User: Which surface does this nanobody cover on its target, a carrier domain-containing protein from Pseudomonas?

Target sequence: MLEDTLKADITADYTAWIEEALENPVAQDENFLDVGGNSMIALELNKRLRKKYDIEVSIEKLFNKSIADAINHSLNQ

Starting nanobody: QVQLVETGGGLVQPGGSLRLSCTASGFTSRGSMRTWYRQAPGKQRELVAVISSNGEYINYTDSVRGRFTISRDNTKNMVYLQMNSLKPEDTAVYYCNVIRSESWGQGTQVTVSS

Folding the sequences together gives this model.
Amino acid sequence: MLEDTLKADITADYTAWIEEALENPVAQDENFLDVGGNSMIALELNKRLRKKYDIEVSIEKLFNKSIADAINHSLNQ
Amino acid sequence: QVQLVETGGGLVQPGGSLRLSCTASGFTSRGSMRTWYRQAPGKQRELVAVISSNGEYINYTDSVRGRFTISRDNTKNMVYLQMNSLKPEDTAVYYCNVIRSESWGQGTQVTVSS
Repeated sequence: MLEDTLKADITADYTAWIEEALENPVAQDENFLDVGGNSMIALELNKRLRKKYDIEVSIEKLFNKSIADAINHSLNQ
Repeated sequence: QVQLVETGGGLVQPGGSLRLSCTASGFTSRGSMRTWYRQAPGKQRELVAVISSNGEYINYTDSVRGRFTISRDNTKNMVYLQMNSLKPEDTAVYYCNVIRSESWGQGTQVTVSS
């Protein structure tokens, strides 16, 4: 289904961008802050998301939920 | 509030072509990935094609890949769907939208029949 493909493409890019910023592998079920994320990285990630996909991830969700849950929230809202 | 107007539908023979147009007004552009959906009688509405605001992301459902082309003109706030090699299975009402919008236009009927 195209909807599932869109979600998969966004999720793959987003996790790859996090891994690039942190220079470490990251699992989607981890929390962004727990793996070393911070507000500067979160803002840069949203700049990239807006440019390629016209979306943003809520920084509140990114800080308080898993990476996967934060992405899922942005796609449903 | 988004207001959507789809045009360009019609009756066409198998193998024919149509170009659909989408006008959106009242729209300011957060999350402005644009979409085409279709709904055949007795079926659920399905997402057919997407295009991001700068065109960097474009994708299609498998049944139309290689036959349909989505494009946009941001200066006119227009989105298009070029449909080539049309098949009877493409018969549906076609709707354009903005991703995550719950507002729908009237749609435009495409009928592919010999």

Model: It covers the target's N-terminal helix around Leu2, Leu6 and Asp9, the helix end and loop from Lys51 to Asp54, and the C-terminal stretch from Ser74 to Gln77. The patch mixes hydrophobic side chains with charged ones. All structures and binding outcomes here are predictions, with no measured affinities behind them. Residues are numbered sequentially along each chain, without an antibody numbering scheme.

User: What does Ile99→Tyr do in the binder's CDR3?

Model: The predicted effect is positive. Isoleucine only grazes the target's Leu6, whereas tyrosine packs against it. The longer aromatic side chain probably reaches hydrophobic surface that isoleucine leaves uncovered. This mutant becomes the parent sequence.

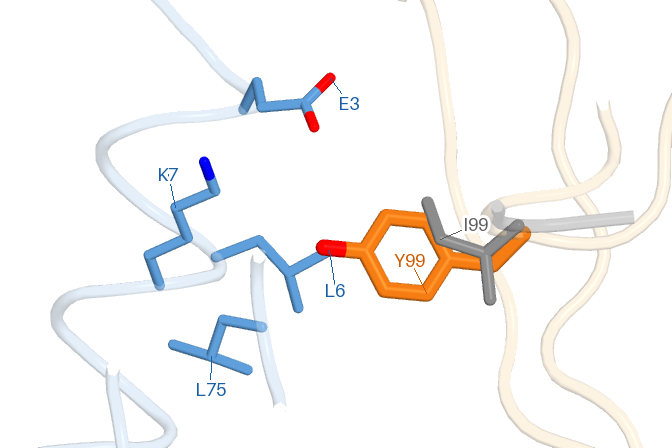
Ile99→Tyr, with the old side chain in gray, the new one in orange, and the target's Glu3, Leu6, Lys7 and Leu75 in blue. In every panel, a dashed line is a polar contact in that particular model; the text goes by what most predictions agree on, which may be fewer bonds.

User: And Arg100→Lys, next door?

Model: It is predicted to be tolerated, without a gain. Arginine hydrogen-bonds to the backbone of the target's Ser74 and rests against Gln77. Lysine gives up both and bonds to the backbone of Leu75 instead. Either long, basic side chain seems able to find a carbonyl here. The parent sequence keeps arginine.

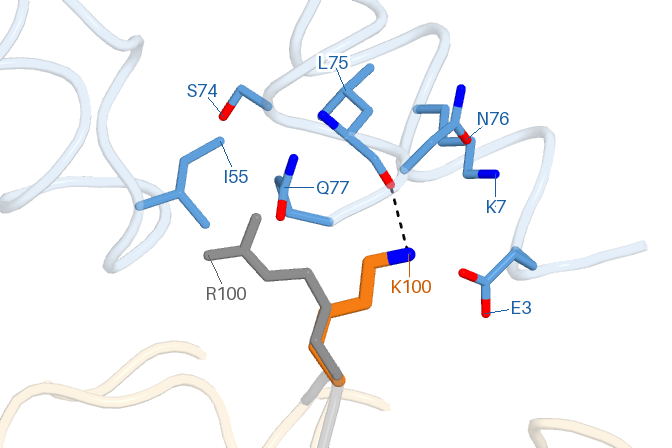
Arg100→Lys, with target residues including Ser74, Leu75 and Gln77.

User: What about Glu102→Ser, further along CDR3?

Model: Predicted affinity is essentially unchanged. Neither side chain makes a lasting contact with the target, so there is apparently little to gain or lose by removing the charge. Glutamate stays.

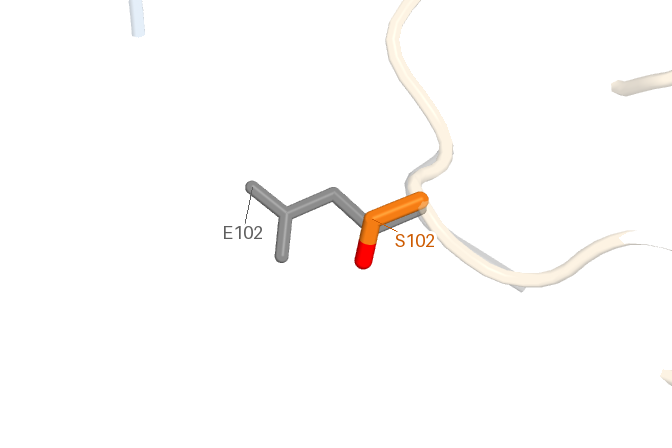
Glu102→Ser, with no target residue near enough to draw.

User: How does Ser53→Asp fare in CDR2?

Model: It is computed to be neutral. The binder's serine hydrogen-bonds to the target's Asp54 through both backbone and side chain. Aspartate keeps only the backbone bond and brings two negative charges close together. That would usually cost something, but the binder's Met33 gains packing against Asp54, which may compensate. The substitution is not carried forward.

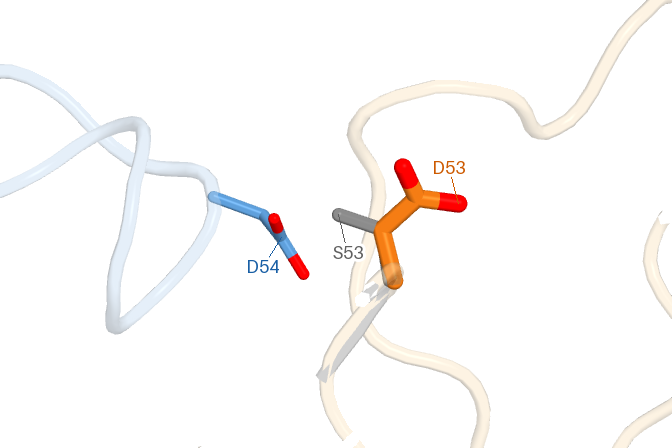
Ser53→Asp beside the target's Asp54.

User: What happens with Asn59→Trp, also in CDR2?

Model: This is predicted to be severely damaging. Asparagine lies against the target's Leu2, while tryptophan meets Thr5 instead. The binder's Leu47 loses its contact with the target's Glu3, and Arg100 loses Gln77. New contacts appear, a salt bridge from the binder's Glu56 to the target's Lys51 and packing of Tyr57 on Lys52, but they do not make up the difference. The bulky ring likely shifts how the whole nanobody sits, and asparagine is retained.

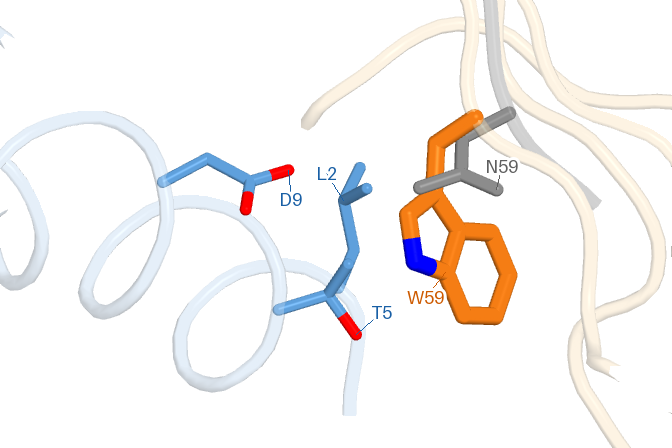
Asn59→Trp near the target's Leu2, Thr5 and Asp9.

User: And Ser32→Asn in CDR1?

Model: The mutant performs on a par with the parent sequence in silico. Both residues just brush the target's Asp54, and the amide adds no hydrogen bond to it. Serine remains.

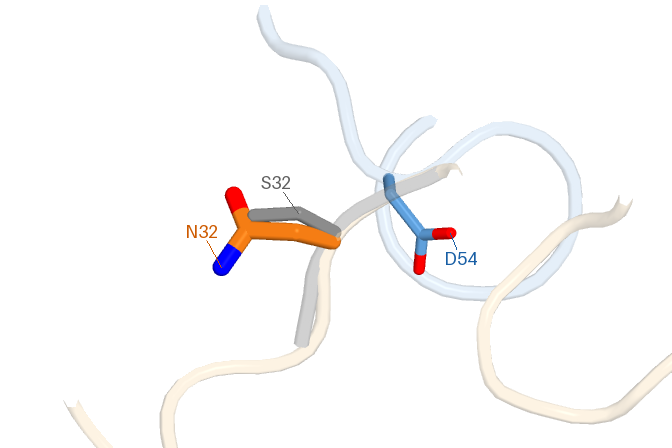
Ser32→Asn next to the target's Asp54.

User: What does the neighboring Gly31→Lys do?

Model: The predicted effect is negligible. Like glycine, lysine has only marginal contact with the target's Asp54, and it forms no salt bridge. The binder's Met33 picks up packing on Asp54, with no evident benefit. Glycine is kept.

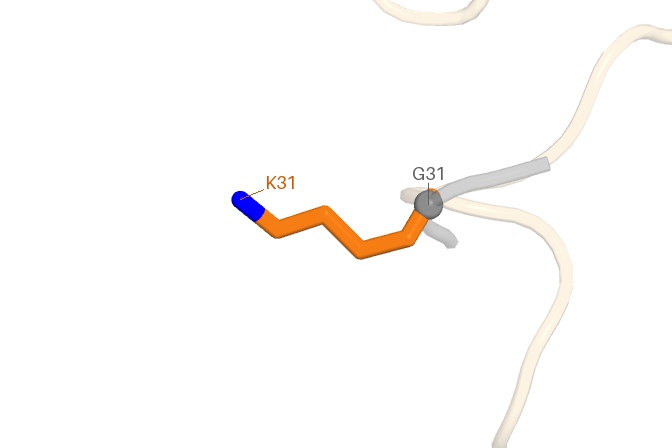
Gly31→Lys, with no target residue within drawing range.

User: How about Tyr57→Leu in CDR2?

Model: Predicted affinity is much lower. The binder's tyrosine lies across the target's Leu6, Asp9 and Tyr53 and hydrogen-bonds to Asp9. Leucine retains only the contact with Tyr53, and a new one between the binder's Tyr99 and the target's Ile55 does not rescue it. Shorter and lacking a hydroxyl, leucine seems unable to bridge the two target helices. Tyrosine stays.

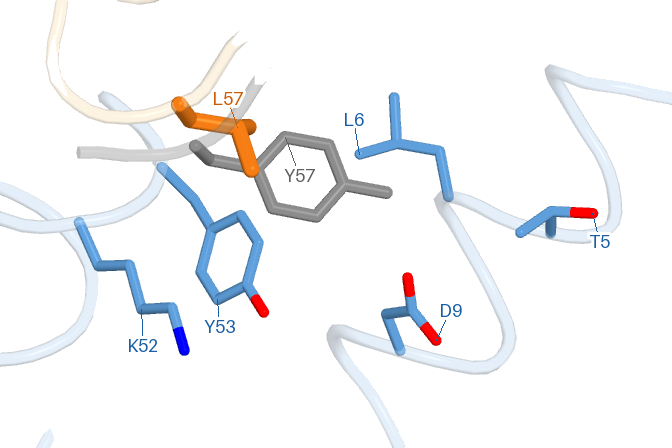
Tyr57→Leu among the target's Thr5, Leu6, Asp9, Lys52 and Tyr53.

User: What comes of Gly55→Glu in the same loop?

Model: The mutant outperforms the parent sequence in silico. Neither residue holds a steady contact with the target, but the binder's adjacent Glu56 now forms a salt bridge with the target's Lys51. The benefit therefore looks indirect, perhaps from a change in loop shape or from extra negative charge near the target's lysines. Glu55 joins Tyr99 in the parent sequence.

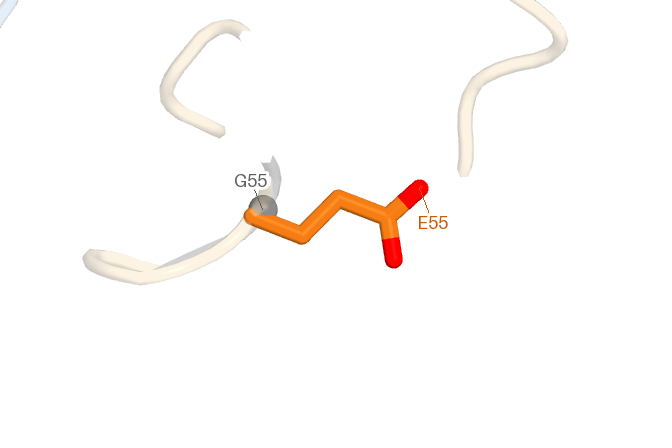
Gly55→Glu, with no target residue close enough to be shown.

User: And Ser53→Gly?

Model: That is computed to be unfavorable. Both of serine's hydrogen bonds to the target's Asp54 disappear, including the backbone one that glycine could in principle make. Added flexibility may let this part of CDR2 drift away from the target. The parent sequence keeps serine.

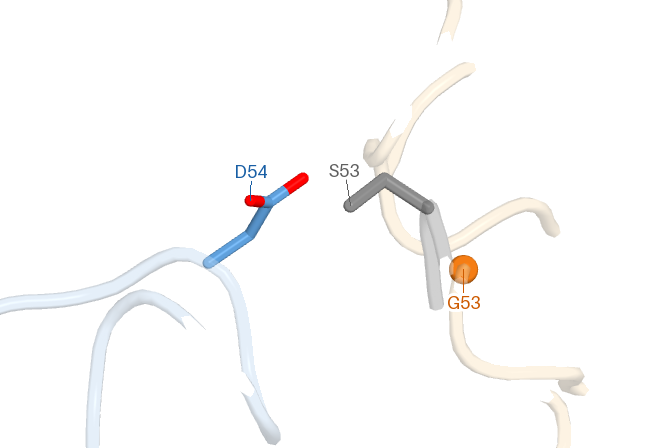
Ser53→Gly opposite the target's Asp54.

User: What is the effect of Asn54→Thr in CDR2?

Model: It is predicted to be advantageous. The binder's asparagine hydrogen-bonds to the backbone of the target's Lys51. Threonine preserves that bond and also packs against the lysine, plausibly because it offers a methyl group alongside its hydroxyl. The parent sequence now carries Asn54→Thr/Gly55→Glu/Ile99→Tyr.

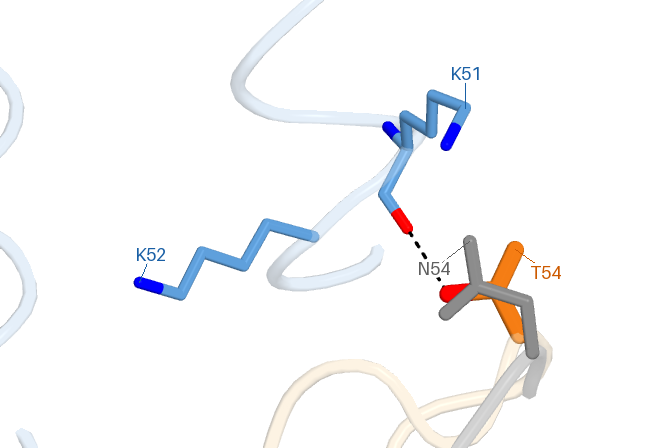
Asn54→Thr beside the target's Lys51 and Lys52.

User: How does Ser53→Leu compare?

Model: It underperforms in silico. Leucine keeps the backbone hydrogen bond to the target's Asp54 but loses the side-chain bond, leaving a hydrophobic group near a carboxylate. Aspartate also loses that bond and is tolerated, so the bond alone cannot explain the drop. Together with glycine, these mutants suggest a preference for a small polar side chain. Serine is retained.

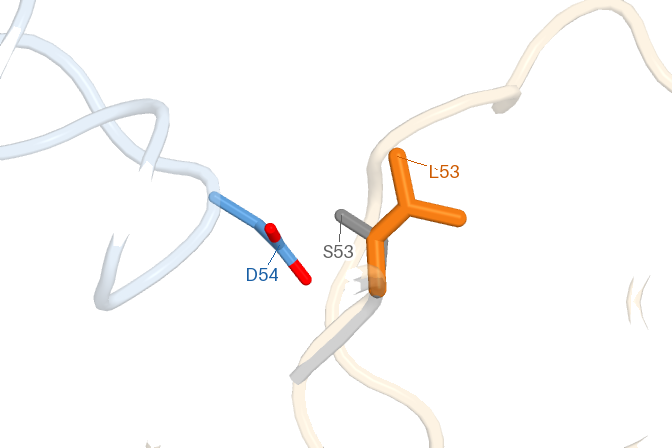
Ser53→Leu with the target's Asp54.

User: What about Ser32→Lys in CDR1?

Model: Predicted affinity stays about level. Lysine only skims the target's Asp54, as serine does, and the opposite charges do not pair up. The parent sequence is unchanged.

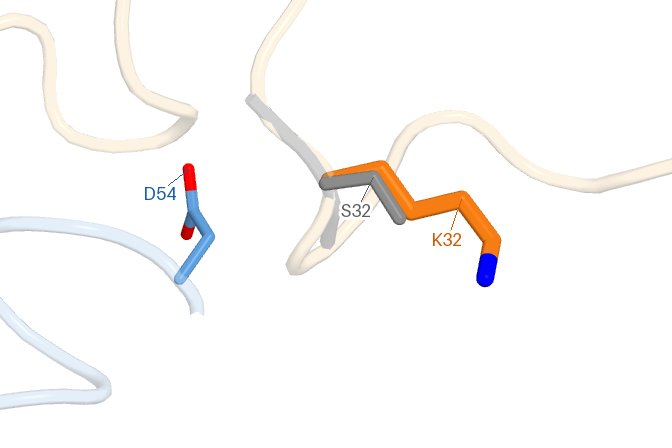
Ser32→Lys near the target's Asp54.

User: And Ser52→Glu in CDR2?

Model: The predicted effect is strongly negative. The binder's serine hydrogen-bonds to the backbone of the target's Lys52. Glutamate merely leans on that lysine, without a salt bridge, and the binder's Thr54 loses both its hydrogen bond and its packing with the target's Lys51. A longer side chain probably pushes the loop off the helix end. Serine stays.

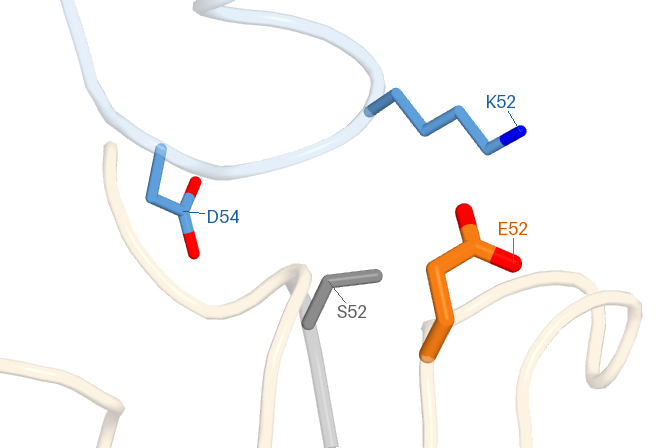
Ser52→Glu with the target's Lys52 and Asp54.

User: What does Tyr57→Phe do?

Model: It is computed to be highly unfavorable. Phenylalanine still packs on the target's Leu6, Asp9 and Tyr53, but it loses the hydrogen bond to Asp9 and the contact with Lys52 that tyrosine makes in this parent sequence. The two residues differ only by a hydroxyl, which leucine also lacks, so that group appears central to the interface. Tyrosine is kept.

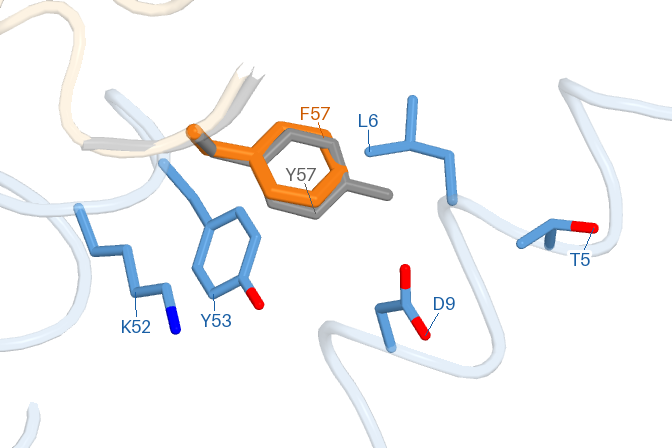
Tyr57→Phe surrounded by the target's Thr5, Leu6, Asp9, Lys52 and Tyr53.

User: How does Met33→Lys fare in CDR1?

Model: Predicted affinity is lower. Methionine packs on the target's Leu6 and Tyr53, and its backbone hydrogen-bonds to Asp54. Lysine keeps the Leu6 contact and the backbone bond, but trades packing on Tyr53 for packing on Asp54 and a hydrogen bond to the Tyr53 backbone. That extra bond likely fails to repay the cost of placing a charge in a hydrophobic spot. Methionine remains.

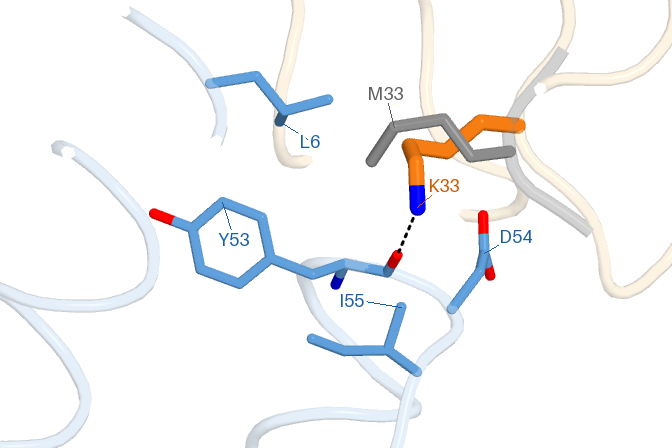
Met33→Lys among the target's Leu6, Tyr53, Asp54 and Ile55.

User: And Ser32→Thr?

Model: It is predicted to be tolerated, with no appreciable change. Threonine has the same glancing contact with the target's Asp54 as serine, asparagine and lysine, suggesting that this position is peripheral. The parent sequence keeps serine.

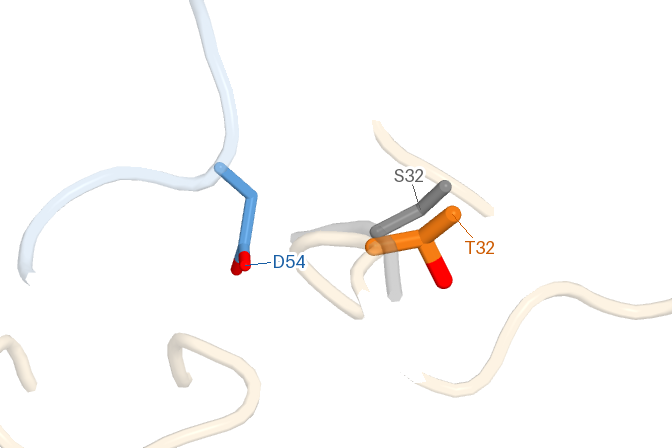
Ser32→Thr alongside the target's Asp54.

User: What happens with Ser52→Arg?

Model: The mutant underperforms by a wide margin in silico. Serine bonds to the backbone of the target's Lys52, but with arginine the complex cannot be modelled reliably, so no new contacts can be described. Since glutamate also fares badly, size seems a likelier cause than the sign of the charge. The substitution is not adopted.

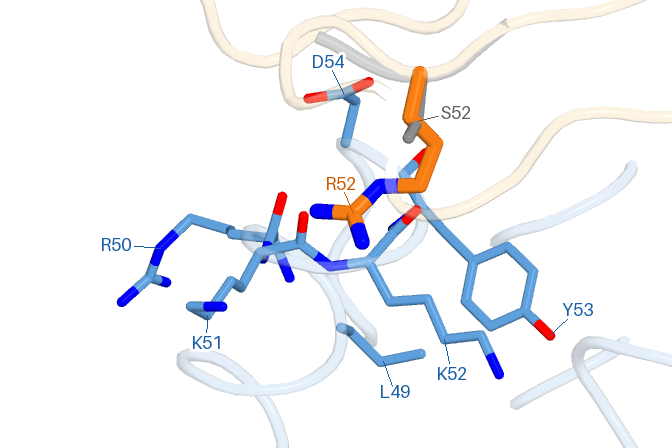
Ser52→Arg laid onto the parent sequence's pose, with target residues Leu49 through Asp54.

User: Which design comes out best overall?

Model: It is Asn54→Thr/Gly55→Glu/Ile99→Tyr. Its predicted affinity is much higher than that of the starting nanobody, and its interface is modelled with confidence.

Final sequence: QVQLVETGGGLVQPGGSLRLSCTASGFTSRGSMRTWYRQAPGKQRELVAVISSTEEYINYTDSVRGRFTISRDNTKNMVYLQMNSLKPEDTAVYYCNVYRSESWGQGTQVTVSS

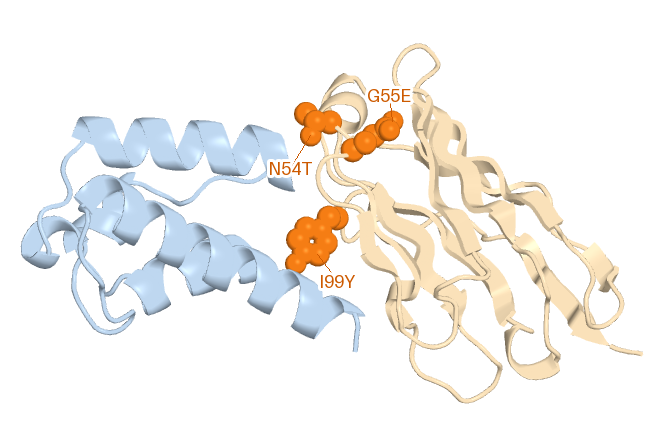
The whole final complex, with the target in pale blue, the binder in pale orange and the side chains that differ from the start as orange spheres.

User: So what does this target want from a binder?

Model: The predictions favor hydrophobic cover for the target's Leu6 and Tyr53, bordered by well-placed hydrogen bonds. On the binder, that means Met33 and Tyr99 against Leu6, and above all Tyr57, whose ring spans the patch while its hydroxyl reaches the target's Asp9.

Along the target's Lys51 to Asp54, they favor small polar residues in CDR2. The binder's Ser52 and Thr54 bond to the target's backbone, and Ser53 engages Asp54. Glutamate at binder position 55 appears to help indirectly, with Glu56 pairing with the target's Lys51.

At the edges, the binder's Leu47 and Asn59 rest on the target's Leu2, and position 100 accepts arginine or lysine. Binder positions 31, 32 and 102 are indifferent to the substitutions tried.

The predictions argue most strongly against long side chains at binder position 52, loss of the tyrosine hydroxyl at 57 and a bulky ring at 59. They also disfavor glycine or leucine at 53 and lysine in place of Met33.